The target is an N-acetyltransferase from Trueperaceae bacterium.

Target sequence: MSRASSSSEPEVKHNPAQQRFEIVLEEGTAVLVYMKVGDTLIFHHTEVPEALEGKGLASLLAKTGLDFVRENHITAGALCPFVKGYVEKHPEYQDLIKLRH

Starting nanobody, numbered sequentially along its chain: QVQLVESGGRLVQTGGSLRLSCAASGDTSGIKFWGWFRQAPGKEREFVAAIIVSGGGPYYADSVAGRFTISRDNAKNTVALQMNSLKPEDTAIYYCAATVLIHGVGPKEYWGQGTQVTVSS

This is the structural model for those sequences.
Amino acid sequence: MSRASSSSEPEVKHNPAQQRFEIVLEEGTAVLVYMKVGDTLIFHHTEVPEALEGKGLASLLAKTGLDFVRENHITAGALCPFVKGYVEKHPEYQDLIKLRH
Amino acid sequence: QVQLVESGGRLVQTGGSLRLSCAASGDTSGIKFWGWFRQAPGKEREFVAAIIVSGGGPYYADSVAGRFTISRDNAKNTVALQMNSLKPEDTAIYYCAATVLIHGVGPKEYWGQGTQVTVSS
């Protein structure tokens, strides 16, 4: 049971083989998908199953992905609408963003 | 499987224009992302422009914003990159890429072979 310790904040897993960050729950899987180009992760798709909406999962995915970019000293592209909006609300990540609308 | 083929790259003068095209074939029904990328000699591949099928975009790298336009054709299996006001620093191999969402497997990326754009001063 990989999520027992995270009842108030689900575990985000990084799946590098699938180029995504994911939260796997009984009701479905929320994902933040990227494409790695050089030293940049281009976040281009965020998907949260309808049954999991309204639980802050997309925000948790975005935070985890951007923190990963910072910790690994690389850059990000905020191409999907959710991550773009997240960075607008969380300016501490703006220095990581190489690609803009 | 998706196959992408770029076309339209050639030699042009500074200030000139080019239009690149990328044709997709095969099982294209799951494409969620179209992008143009480029790689200049001695550099890493970099993002140029993208369209997100779910309603995001178009998006551009800062270096090309206002000069390049990405668009999809009516057929939805072709994307184009209109490049205006070209500069020598735009010289690169240009690659088309698409991400397909495959049910039960997840997203998969496909890349074209590239098309050479050379901008002479």
């Amino acid at each position: 049971m990989s999520r027992a310790s995270s009842s108030s904040e689900p575990e985000v897993k990084h799946n590098p083989a699938q180029q995504r960050f994911e939260i796997v729950l009984e009701e479905g899987t929320a994902v933040l998908v990227y494409m790695k180009v050089g030293d940049t992760l281009i976040f281009h798709h965020t998907e949260v199953p309808e049954a999991l909406e309204g639980k802050g999962l997309a925000s948790l995915l975005a935070k985890t992905g951007l923190d990963f970019v910072r910790e690994n000293h690389i850059t990000a592209g905020a191409l999907c609408p959710f991550v773009k909006g997240y960075v607008e609300k969380h300016p501490e990540y703006q220095d990581l963003i190489k690609l803009r609308h | 499987q998706v196959q992408l083929v770029e076309s339209g790259g050639r030699l042009v003068q500074t200030g000139g224009s080019l239009r690149l095209s990328c044709a997709a074939s095969g099982d294209t029904s799951g494409i969620k992302f179209w992008g143009w990328f480029r790689q200049a000699p001695g550099k890493e591949r970099e993002f140029v422009a993208a369209i997100i099928v779910s309603g995001g975009g178009p998006y551009y790298a800062d270096s090309v914003a206002g000069r390049f336009t990405i668009s999809r054709d009516n057929a939805k299996n072709t994307v184009a990159l209109q490049m205006n006001s070209l500069k020598p620093e735009d010289t690169a191999i240009y690659y088309c890429a698409a991400t397909v969402l495959i049910h039960g497997v997840g997203p998969k990326e496909y890349w074209g072979q590239g098309t050479q754009v050379t901008v002479s001063s």

All structures and binding effects described here come from computation, not measurement.

The first step combines F33Y, P107L and E109T. The binder's F33 rests against the target's M35 and H44, its P107 meets target V33, and its E109 lies along target M35 while hydrogen bonding to Q19. Together the swaps probably impair binding, and the starting sequence remains the working design. The variant has no reliable modelled pose, so its contacts cannot explain the loss.

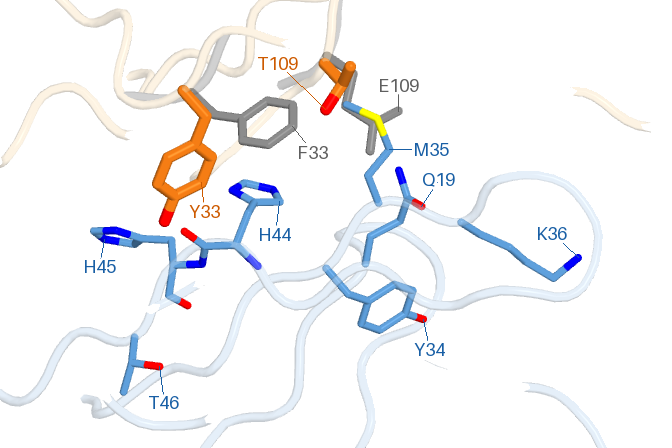
F33Y and E109T near target Q19, M35 and H44, with the variant laid onto the earlier pose, old side chains gray, new ones orange and target residues blue. The close-ups each come from a single predicted structure, whose polar contacts are dashed; some don't hold up in repeat predictions, and the text doesn't count them.

K32H replaces a CDR1 lysine that makes no lasting contact with the target. For this variant, we'd expect stronger binding, and it becomes the working design. The new histidine settles against the target's H44 and H45, hydrogen bonding to both the backbone and side chain of H44. A compact ring with polar nitrogens appears to suit this histidine pair better than a flexible, charged chain.

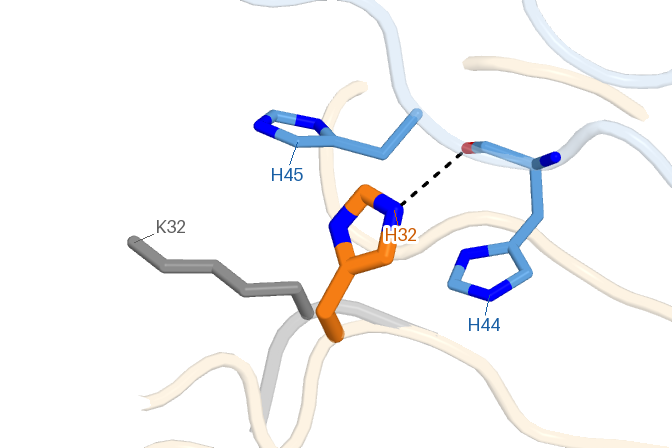
K32H beside target H44 and H45.

The next step brings F33L, S54R and L101M. Binder F33 now touches the target's M35, H44 and L79, binder L101 touches target H45, and S54 has no steady partner. Once these swaps are in the sequence, predicted affinity is much higher, and all three are carried forward.

L33 keeps only the H44 contact, R54 finds no partner, and M101 spans target V33 and H45. In the binder's framework, E44 reaches target G38 and W111 reaches M35, although F37 leaves I42 and H32 loses its side-chain bond to H44. A smaller residue at 33 and a more pliable one at 101 may let the surfaces settle together, but no swap can be credited individually.

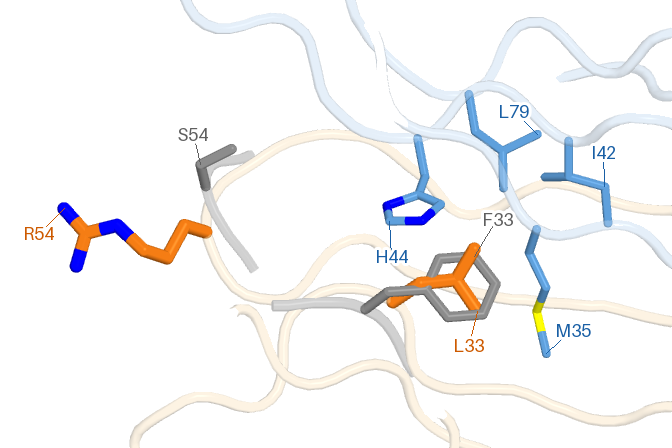
F33L and S54R, with target M35, I42, H44 and L79.

G57S alters a CDR2 glycine whose backbone hydrogen bonds to the target's H101. The model has the variant binding no differently, so the working design stays. Serine only grazes H101 and binder T99 leaves target H44, while H32 recovers its side-chain bond. These changes may offset one another.

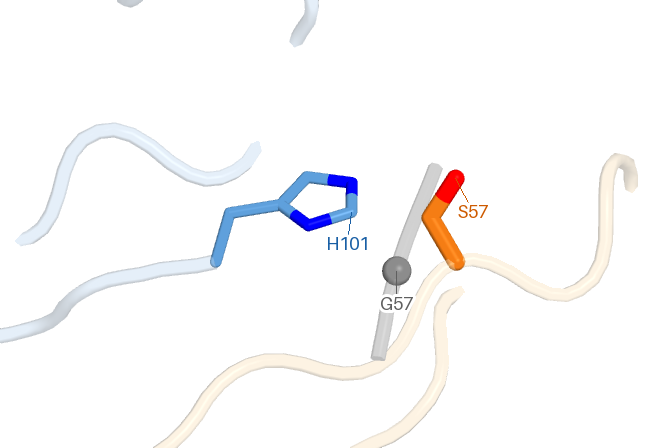
G57S next to target H101.

L33Y, P58Y and E109L come next. Binder L33 lies against target H44, P58 brushes target R100 and H101, and E109 holds Q19 and M35. Applied to this binder, the swaps yield a much looser predicted complex and are dropped. No dependable pose emerges. Both variants with tyrosine at 33 share this result, hinting at crowding, though each carries other changes.

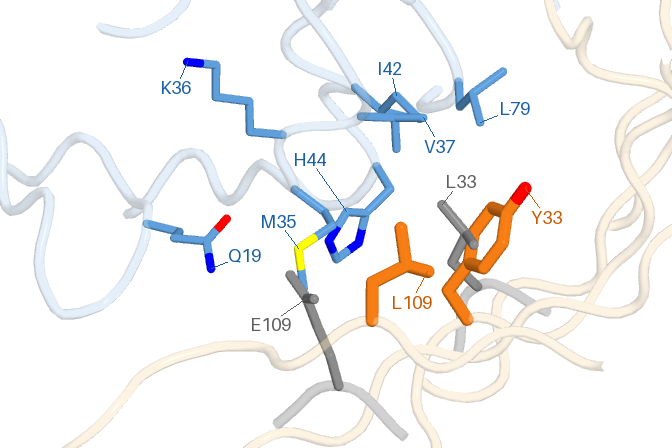
L33Y and E109L, with target Q19, M35, H44 and L79.

Another step pairs Y59M with E109L, again replacing the partner of target Q19 and M35. The binder's Y59 sits against target L79 and H101 and hydrogen bonds to the L79 backbone. The computed verdict is severe impairment, and neither swap is kept. M59 touches the target's L79, L99, R100 and H101, and L109 still meets M35, but both hydrogen bonds disappear. Wider nonpolar contact seems a poor substitute for them.

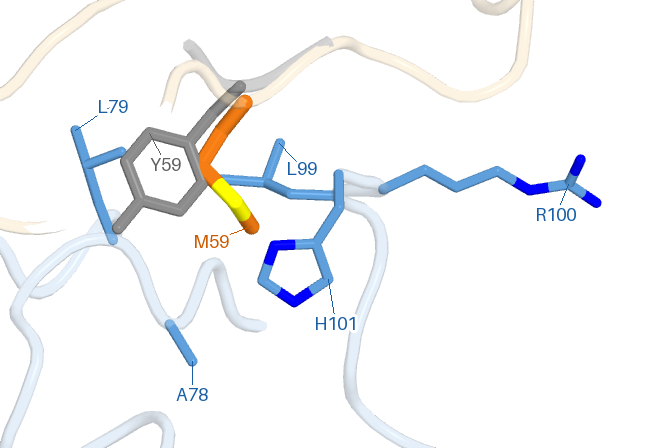
Y59M among target L79, L99, R100 and H101.

G57S returns with V105T and E109N. The original residues hydrogen bond to the target's H101, Q18 and Q19, respectively, the first two through their backbones. The combination probably makes no difference to binding and is set aside. All three bonds vanish, while N109 stays against M35 and binder H32 regains its side-chain bond to H44. The Q19 bond thus looks dispensable, which shifts suspicion in the previous step toward losing Y59 or introducing leucine at 109.

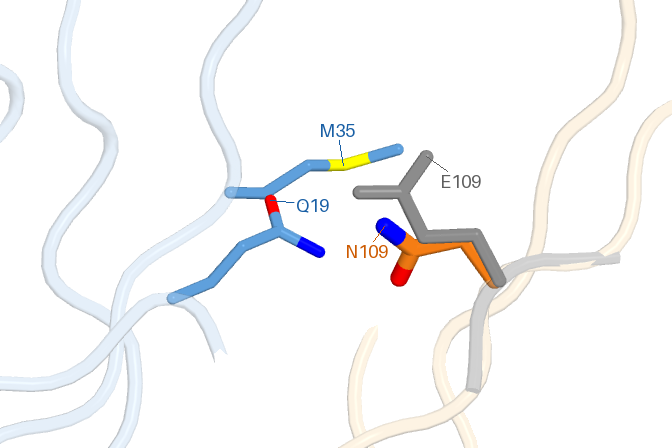
E109N near target Q19 and M35.

A97M and E109F enlarge two binder residues beside target M35, which A97 skims and E109 contacts along with Q19. Here we'd expect far weaker binding, so the working design is unchanged. Both new side chains meet M35, but binder E44 leaves target G38 and binder Y60 loses its backbone bond with target R100. Extra bulk around M35 may lever the framework out of position.

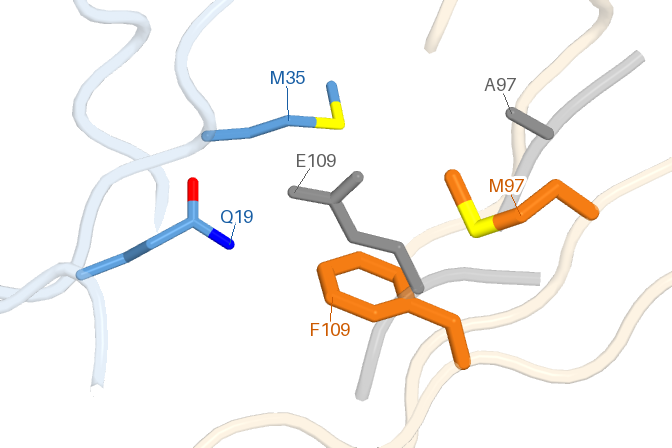
E109F and A97M, with target Q19 and M35.

L33D and E109D put aspartates in place of the leucine against target H44 and the glutamate bonded to Q19. With both present, modelled affinity is much lower, and they are discarded. D109 retains only M35, D33 hardly reaches H44 and H45, and binder H32 loses its hold on both histidines. A charge at 33 plausibly unsettles the neighbouring anchor.

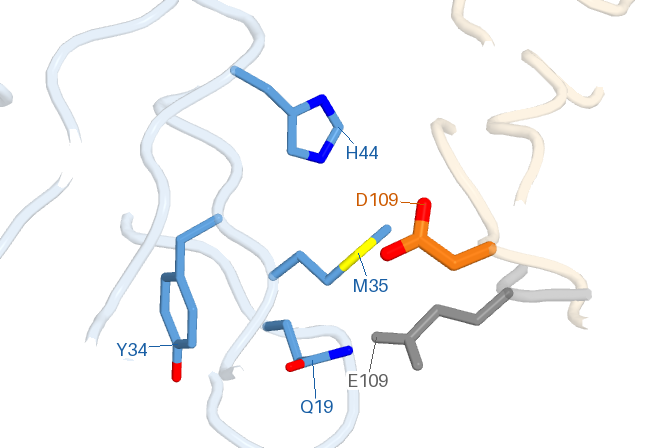
E109D, with target Q19, Y34, M35 and H44.

H32F, L33N and Y59F change the two CDR1 residues at target H44 and the tyrosine bonded to target L79. The prediction is that the variant binds far worse, and it is not adopted. No trustworthy pose is available to explain why, though phenylalanine cannot supply the side-chain hydrogen bonding of either histidine or tyrosine.

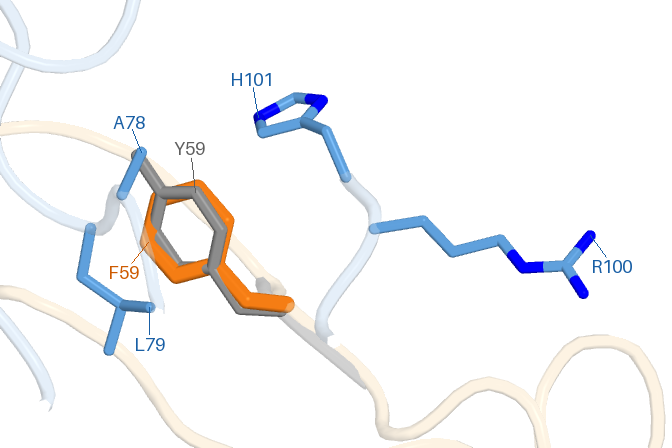
Y59F near target L79, R100 and H101, with the variant laid onto the earlier pose.

T99V is then paired with E109N. Binder T99 touches target M35 and H44, and E109 touches M35 and Q19. The pair yields a tighter predicted binder, which becomes the working design. Both new residues rest on M35. The binder's H32 recovers its side-chain bond, R45 reaches target V37, and D62 forms a backbone bond with target K98. Valine exchanges threonine's hydroxyl for a methyl, which should suit a methionine neighbour. E109N appeared earlier in a neutral combination, so valine may be the larger contributor, though it is not tested alone.

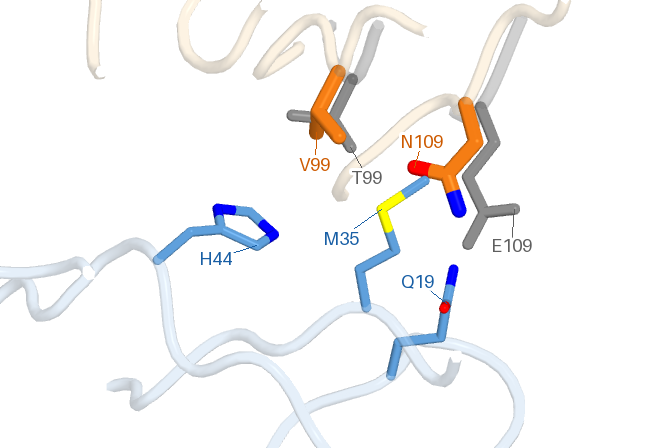
E109N and T99V, with target Q19, M35 and H44.

Y59F, A97V and V105A follow. Y59 still bonds to the target's L79 backbone, while A97 and V105 lightly touch target M35 and Q18. The predicted verdict is a large impairment, and the swaps are left behind. F59 keeps the ring contacts without the hydrogen bond, and the other two remain marginal. Binder F47 and W111 lose target L79 and M35, respectively. The missing hydroxyl is a likely cause, though not an isolated one.

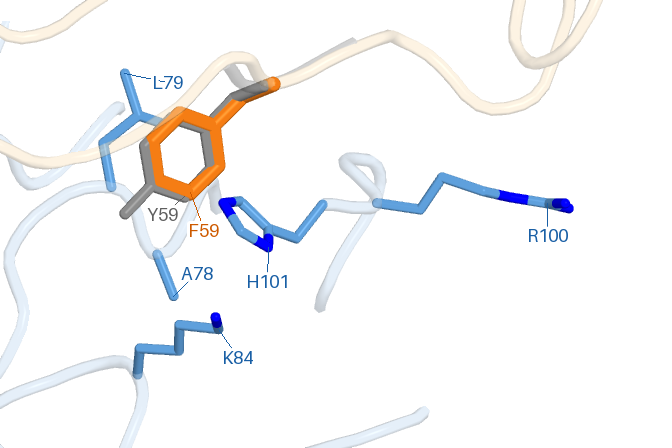
Y59F, with target A78, L79, R100 and H101.

N109R alone lengthens a binder residue that lies against target M35. It probably impairs binding, so asparagine stays. Arginine hydrogen bonds to target Q19 and the Y34 backbone but gives up M35. The new bonds apparently fail to repay that loss and the cost of ordering a long, charged side chain.

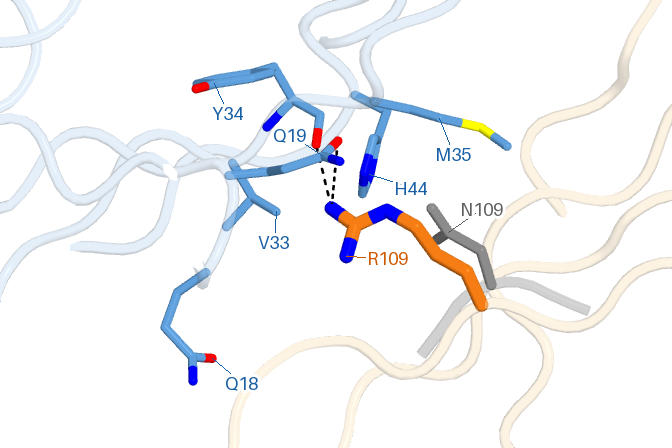
N109R, with target Q19, Y34 and M35.

P58I, Y59H and V99L replace the proline brushing target R100 and H101, the tyrosine at L79 and the valine on M35. We'd expect this variant to bind far more weakly, and the working design stands. The binder's new L99 touches M35 and H44, and I58 grazes H101. H59 keeps the ring contacts but not the L79 bond, perhaps because histidine is too short to reach.

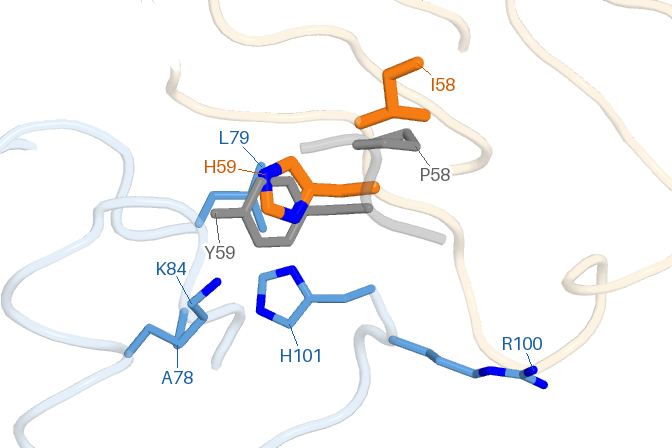
Y59H and P58I, with target L79, R100 and H101.

Y59I, V99T and G106Q alter the same tyrosine and valine, plus a glycine at the edge of target Q18. Once they are introduced, predicted affinity is lower, and none is retained. I59 makes broad contact without the L79 bond, T99 trades M35 for H44, and Q106 meets Q18. Binder V105 gains target R20 and V31, but framework contacts with L79, K98 and M35 go. The gains in CDR3 seem insufficient to cover these losses.

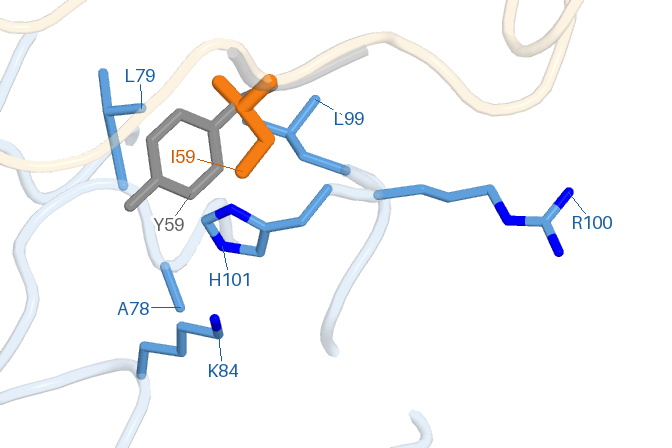
Y59I, with target L79, L99, R100 and H101.

P58I, G106T and N109D change two peripheral residues, near target R100 and H101 and near Q18, along with the asparagine on M35. The model rates the variant equivalent to the working design, which is kept. I58 and T106 remain peripheral, while D109 holds M35 and bonds to Q19. Binder V105 gains R20 and V31, and H32 loses its side-chain bond. Aspartate's tolerance here suggests that L33D drove the earlier loss with two aspartates.

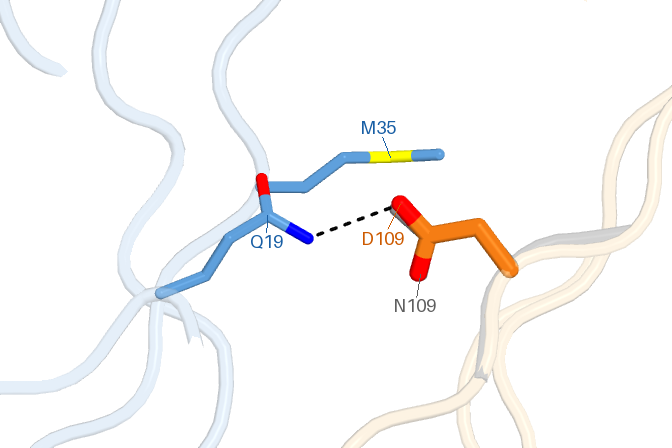
N109D beside target Q19 and M35.

The best design carries K32H, F33L, S54R, T99V, L101M and E109N. It has a confidently modelled interface and is predicted to bind far better than the starting nanobody.

Final sequence: QVQLVESGGRLVQTGGSLRLSCAASGDTSGIHLWGWFRQAPGKEREFVAAIIVRGGGPYYADSVAGRFTISRDNAKNTVALQMNSLKPEDTAIYYCAAVVMIHGVGPKNYWGQGTQVTVSS

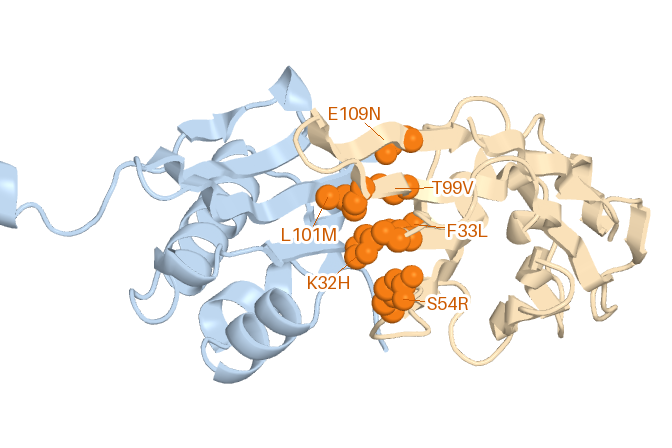
The final complex, with the target pale blue, the binder pale orange and side chains that differ from the start as orange spheres.

The predictions favor a binder that holds three parts of this target. At the target's H44 and H45, they favor a hydrogen-bonding histidine at binder position 32, flanked by leucine at 33 and methionine at 101. Around target M35, they favor compact valine at 99 and a modest polar residue at 109, supported by framework F37 and W111. At target L79 and the C-terminal tail, they favor tyrosine at 59, with F47 and I52 supplying nonpolar contact and Y60 and D62 pairing with the target backbone. D62 also forms a salt bridge with target R100.

The changes to avoid are arginine at 109 and, on evidence from combined swaps, tyrosine or small polar residues at 33, bulky hydrophobic residues at 109, and any of the tested replacements for Y59. Additional contacts do little for predicted binding when they come at the expense of these anchors.